The target was a bacterial glutathione S-transferase.

Target sequence: MIELIYFDFNFWRADILRLCLSLGGIPFKYKRLARNSWPKEKKNFPFGQLPVLVIDNQMYAHTHTLARYCAKKSVLYDTNERKSLIIDQVLDWANEITNLVAPSIRAAMREKNLEKSKKLREEFVKNDLLNWFTYLEDLLNKSSKNKKFFTDNFSIADITAWRVIYWFTSGRLDMVEKSFIDKLPVLKKYYQGINNYDPLIRLKEFREITST

Starting minibinder sequence: SQDELTKLSKALRKIIDAGAEILKKIAESGEPDSEKNIKIADAANKTIKIAAEPRLEVLELMPGNFEIYYND

The two are predicted to dock like this:
Amino acid sequence: MIELIYFDFNFWRADILRLCLSLGGIPFKYKRLARNSWPKEKKNFPFGQLPVLVIDNQMYAHTHTLARYCAKKSVLYDTNERKSLIIDQVLDWANEITNLVAPSIRAAMREKNLEKSKKLREEFVKNDLLNWFTYLEDLLNKSSKNKKFFTDNFSIADITAWRVIYWFTSGRLDMVEKSFIDKLPVLKKYYQGINNYDPLIRLKEFREITST
Amino acid sequence: SQDELTKLSKALRKIIDAGAEILKKIAESGEPDSEKNIKIADAANKTIKIAAEPRLEVLELMPGNFEIYYND
């Protein structure tokens, strides 16, 4: 039995894992750790981070590592070397865009400095937001004939790209207007297609994620 | 809800931004040290301070901000 451990809220890191396992029909336990317990619990997890998978009483960490494992189990990865490079680039892109927005969040949350947070977010929006989503659109254009899926087959790359686009178009990130996607018509159409991909949208996890 | 937290965070940001814009206009005026402009700046600074603390509280409740702050 696979156990997935994450915080008691929805975020892209664990959402891509649980959507992937559910699509593959892989049974798993989803343990939600209360966020107020985390400072005491952090030292008990590999690298002091979530998500974690527990498999045969062994803990494994890091989102990309776990995403590859879940995708292989669910037949949502690829044994073709060139397609696996494309999938891994999308997984790395998700972590990179997260790292690019993080400094503005740390300024507000750690430094209690809303003025610094605003300046850093303005710089992110001006220099990084459109540029990094353009890189994702460029990858789709180069790697996909059908423009429906990054490797022309549905994979963990599509779950990941969808979930991060969902986050950045949510209106929940200061100064990030969801209209930025209108400048990227291929990526926008792609995103709309994933939002109508029947095997994904029928999952209870998908409905939970998109209804909150 | 997250939608309600988002609305509250945006409203507080608009108040802070309005206060900051008033301070900028006073600093760029020909009379930043006039008695009238000193009183207006004081009111703007107080307004910013009152809105800032609740905004930080709301931001901490939002999941993406929590994840990045604590999962580091």

Every structure and binding outcome here was computed, and none was measured.

## Round 1: E67→Q

In the binder's third helix, E67 lay against target F7, F9 and F11, hydrogen-bonded to Y6 and formed a salt bridge with target R13. From what the model said, E67→Q likely diminished binding, so the starting sequence remained the working design. Glutamine kept the aromatic neighbours but lost both polar interactions, suggesting that the carboxylate mattered.

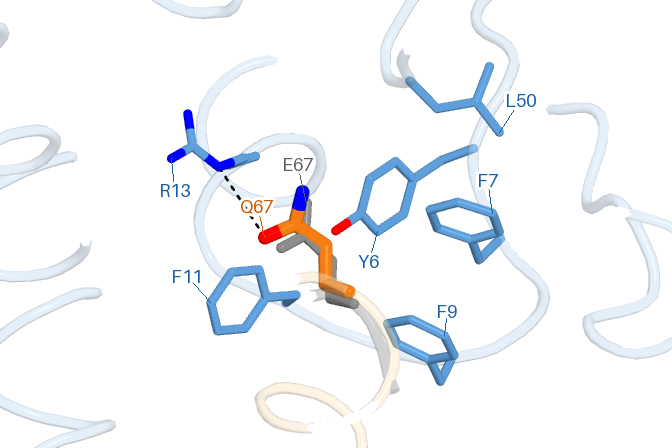
E67→Q, with the old side chain gray, the new one orange, and target residues including Y6, F9 and R13 blue. Each close-up shows one of several predicted models, with close polar atoms joined by dashes; the text counts only contacts that most of the models share.

## Round 2: N65→Y

N65, in the same helix, touched target I105 and M109. The binding outlook for N65→Y was likely positive, and the edit was carried forward. Tyrosine kept both contacts and added a hydrogen bond to target R121. Its ring probably covered the hydrophobic patch better while reaching a polar partner.

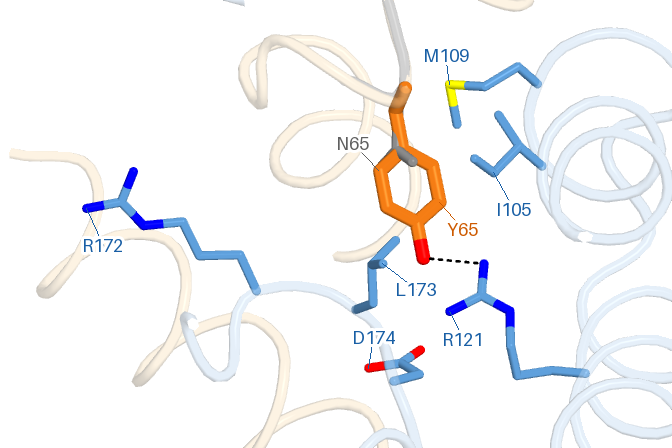
N65→Y with target I105, M109 and R121.

## Round 3: L56→Q/I68→T/Y69→F

Helix 2's L56 rested against target A108, K112 and L114. In helix 3, I68 met target T98, A102, I105 and W167, while Y69 met M109 and R110. By the model's reckoning, this variant was a far weaker binder than the working design, and it was dropped. It could not be placed reliably on the target. Making two hydrophobic contact residues polar was a plausible cause, though no edit was isolated.

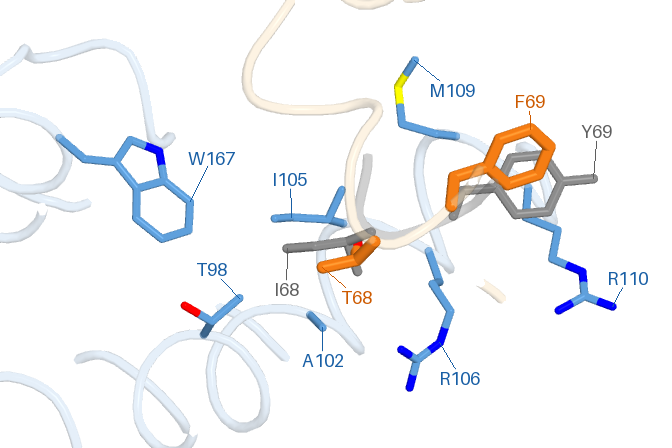
I68→T/Y69→F with target A102, I105, M109 and R110.

## Round 4: E60→M

E60, in helix 2, leaned on target M109. With E60→M, predicted binding was comparable, and glutamate stayed. Methionine touched the same residue, apparently gaining little from being more hydrophobic.

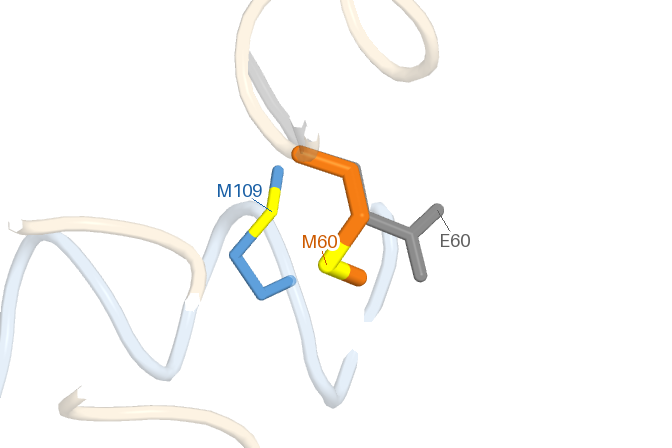
E60→M beside target M109.

## Round 5: F66→A

Helix 3's F66 contacted target F7, F9 and R35. Compared with the working design, F66→A was predicted to enhance affinity, and it was kept. Alanine touched only F9, and a few contacts elsewhere disappeared, but binder Y70 now reached target F7 and R35. Removing one ring may have let another settle in.

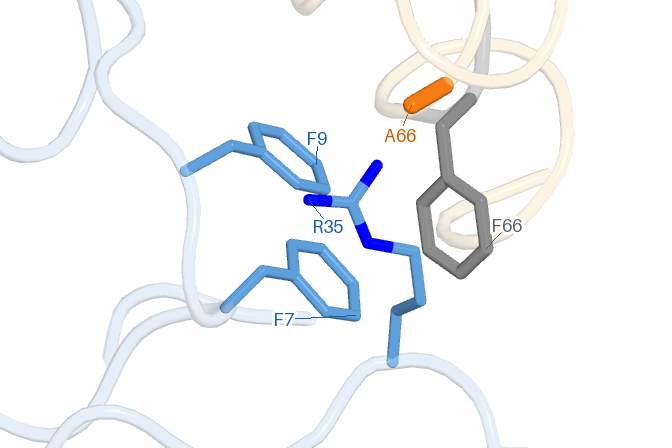
F66→A with target F7, F9 and R35.

## Round 6: D17→Y

D17, in helix 1, formed a salt bridge with target K118. The model suggested that D17→Y likely had no effect on binding, and it was not adopted. Tyrosine lay against the same lysine, perhaps making up in surface contact for the lost charge pair.

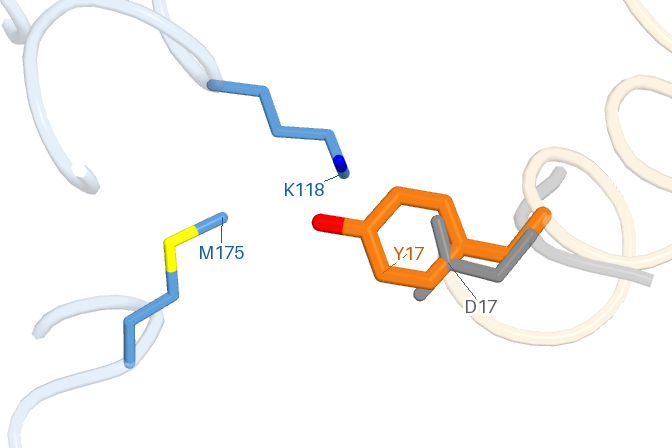
D17→Y with target K118 and M175.

## Round 7: G64→V

Helix 3's G64 only grazed target F11, I105 and W167. The predicted outlook for G64→V was neutral, so glycine remained. Valine made fuller contact with F11 and W167, but occupying that space was apparently not enough.

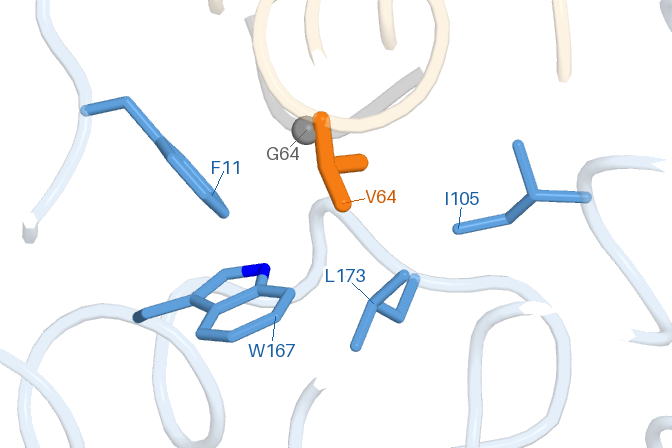
G64→V with target F11, I105, W167 and L173.

## Round 8: K10→L/L59→A/Y70→M

Helix 1's K10 hydrogen-bonded to the backbone of target G171, and helix 2's L59 touched target M109. Helix 3's Y70 lay against target F7, R35 and W38, with a backbone hydrogen bond to W38. The model rated this variant a far weaker binder, and the working design stood.

L10 found no stable partner and A59 scarcely reached M109, while M70 kept the tyrosine's partners and added target F9. The lost contacts or the missing aromatic ring could have been responsible.

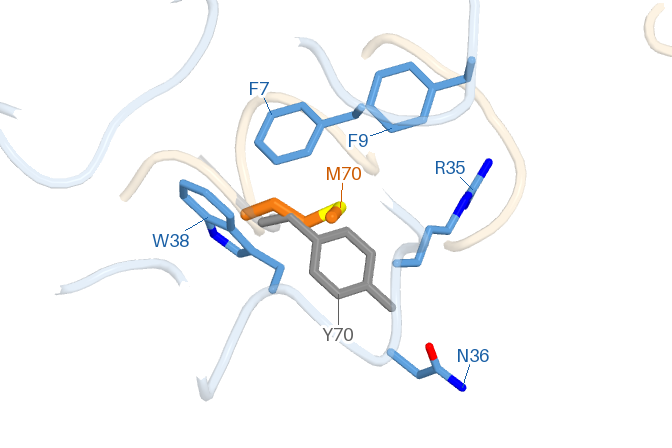
Y70→M with target F7, F9, R35 and W38.

## Round 9: A66→M/I68→V/Y69→S

Along helix 3, A66 touched target F9, I68 touched A102 and I105, and Y69 lay across M109 and R110. With these edits, binding was predicted to be poorer, and none was kept.

M66 additionally reached target R35, and V68 retained its neighbours. S69 kept a backbone hydrogen bond to R110 but no longer lay against it. Binder K10 and P63 also lost their holds on target G171 and F9. Renewed bulk at 66 or reduced coverage at 68 and 69 may have contributed.

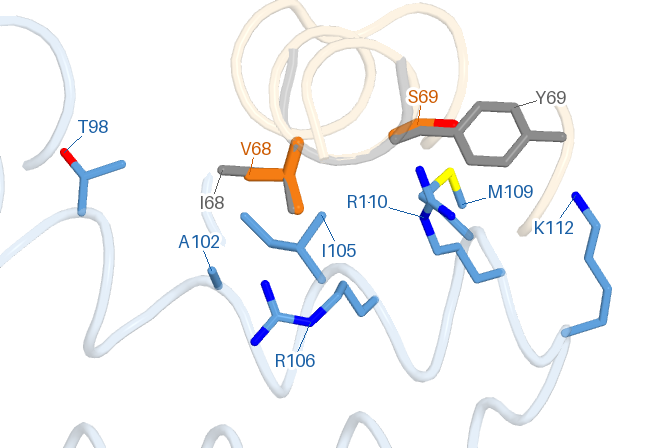
I68→V/Y69→S with target A102, I105, M109 and R110.

## Round 10: R13→M

The binder's own R13, in helix 1, formed a salt bridge with target D174. R13→M was predicted to preserve affinity and was not carried forward. Methionine still touched D174, and binder D72 shifted from target R106 toward R110. The charge at binder position 13 seemed dispensable, perhaps because binder R55 also paired with D174.

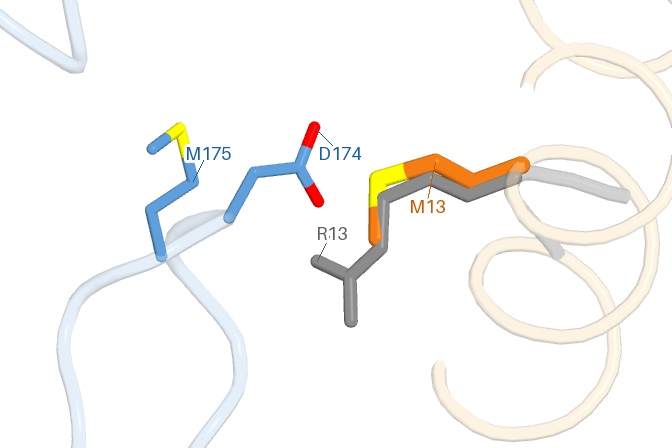
Binder R13→M with target D174 and M175.

## Round 11: A52→E

A52, in helix 2, just brushed target L114. According to the model, A52→E likely left binding unchanged, and alanine stayed. Glutamate reached L114 more fully but formed no salt bridge, which may explain the lack of benefit.

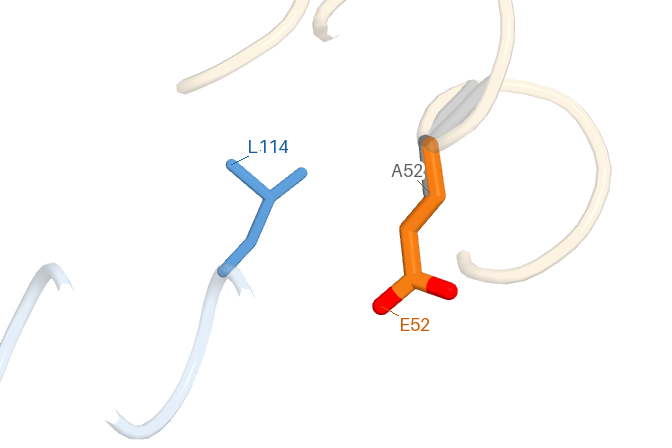
A52→E beside target L114.

## Round 12: K10→F/P63→W/G64→E

Binder K10 bonded to the backbone of target G171. In helix 3, P63 touched target F9, and G64 made only glancing contacts. The binding outlook for the combination was likely positive, and all three edits entered the working design.

F10 traded the hydrogen bond for contact with target L173 and D174. W63 covered target F9 and N10, and E64 reached F11, W167 and L173. Binder E67 also regained its hydrogen bond to Y6, although M62 left target R172. Broader surface coverage probably helped, but no single edit could be credited.

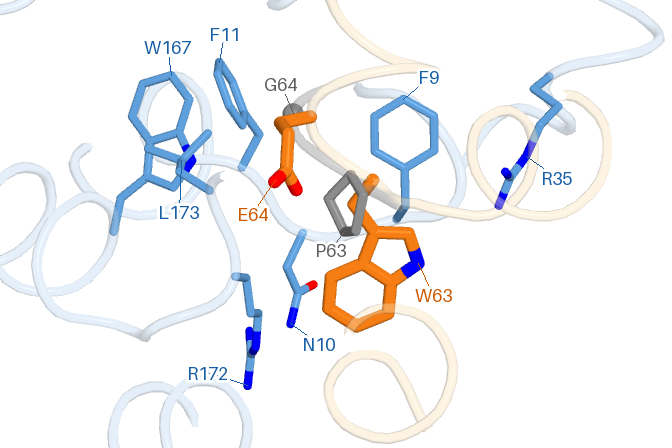
P63→W/G64→E with target F9, N10, F11, W167 and L173.

## Round 13: W63→Q/E64→M/N71→Y

W63 sat against target F9 and N10, and E64 against F11, W167 and L173. Near the binder's C-terminus, N71 touched target F7 and Q49, bonding through its backbone to Q49 and through its side chain to the L50 backbone. The variant was modelled as a far weaker binder and was set aside. No dependable placement emerged, so contacts could not explain the result. One possibility was that tyrosine could not fit where the small amide had bonded.

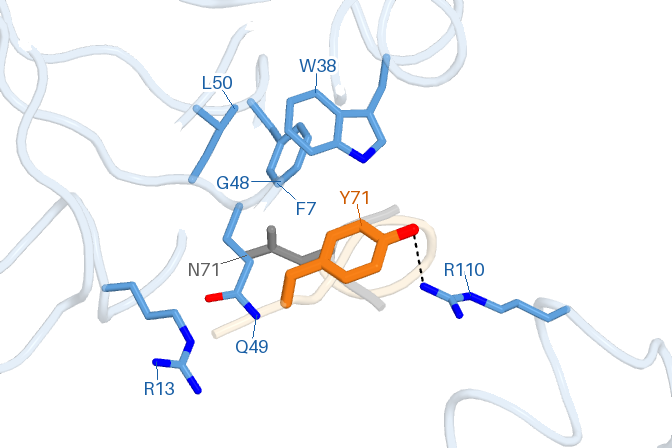
N71→Y with target F7, Q49 and L50.

## Round 14: R55→P/E60→P/Y69→R

In helix 2, R55 touched target L114 and paired with D174, while E60 skimmed R35 and M109. Helix 3's Y69 rested on target M109 and R110. With these edits, binding was expected to be far poorer, and the working design was retained. The model found no convincing arrangement of the complex. The prolines may have disrupted helix 2, and R69 may have been repelled by target R110.

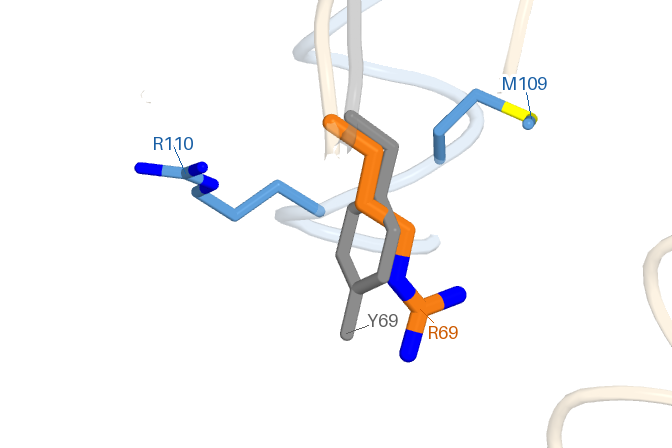
Y69→R with target M109 and R110.

## Round 15: D3→T/W63→Q/Y70→F

Helix 1's D3 formed a salt bridge with target R172. W63 covered target F9 and N10, and Y70 met F7, R35, W38 and P39. The combination was predicted to reduce affinity sharply and was not kept.

T3 lost the salt bridge and only brushed target T212. Q63 kept its neighbours and bonded to the N10 backbone, while F70 lost target P39 and binder F10 lost L173. The missing charge pair, indole ring or hydroxyl could each have mattered.

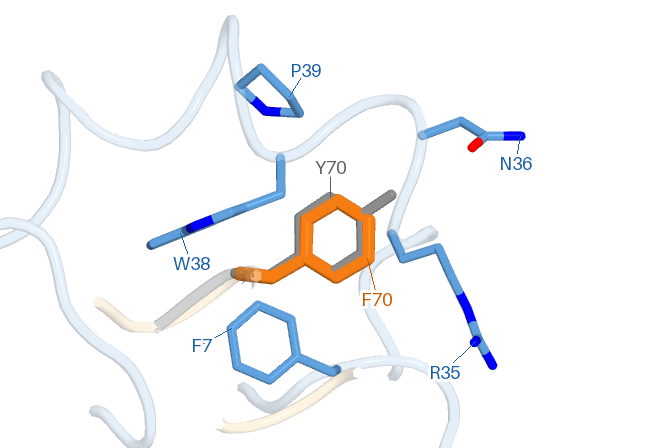
Y70→F with target F7, R35, W38 and P39.

## The overall best design

The best design was that of round 12, carrying K10→F/P63→W/G64→E/N65→Y/F66→A. It was predicted to bind far better than the start, with a confidently modelled interface.

Final sequence: SQDELTKLSFALRKIIDAGAEILKKIAESGEPDSEKNIKIADAANKTIKIAAEPRLEVLELMWEYAEIYYND

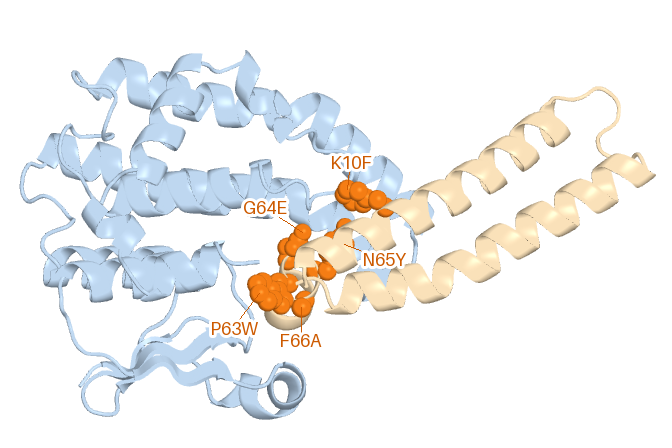
The final complex, with the target pale blue, the binder pale orange, and side chains that differ from the start as orange spheres.

## What this target wants

The predictions favored an interface carried by binder helix 3. Single edits gave the clearest guidance: tyrosine at 65 to span target I105, M109 and R121, small alanine at 66 beside F9, and glutamate at 67 to pair with target R13.

Combined edits offered less certain support for aromatic side chains at binder 10, 63, 69 and 70, glutamate at 64, aliphatic residues at 56, 59 and 68, and asparagine at 71. Around these, binder D3, R55 and D72 supplied charges complementary to target R172, D174 and the R106 and R110 pair, respectively. Binder positions 13, 17, 52 and 60 each tolerated a substitution without predicted gain.

The predictions argued against neutralizing binder E67 or restoring a large ring at 66. More tentatively, they disfavored shrinking the hydrophobic contact residues or making them polar, removing the acid at 3, enlarging 71, and putting proline in helix 2.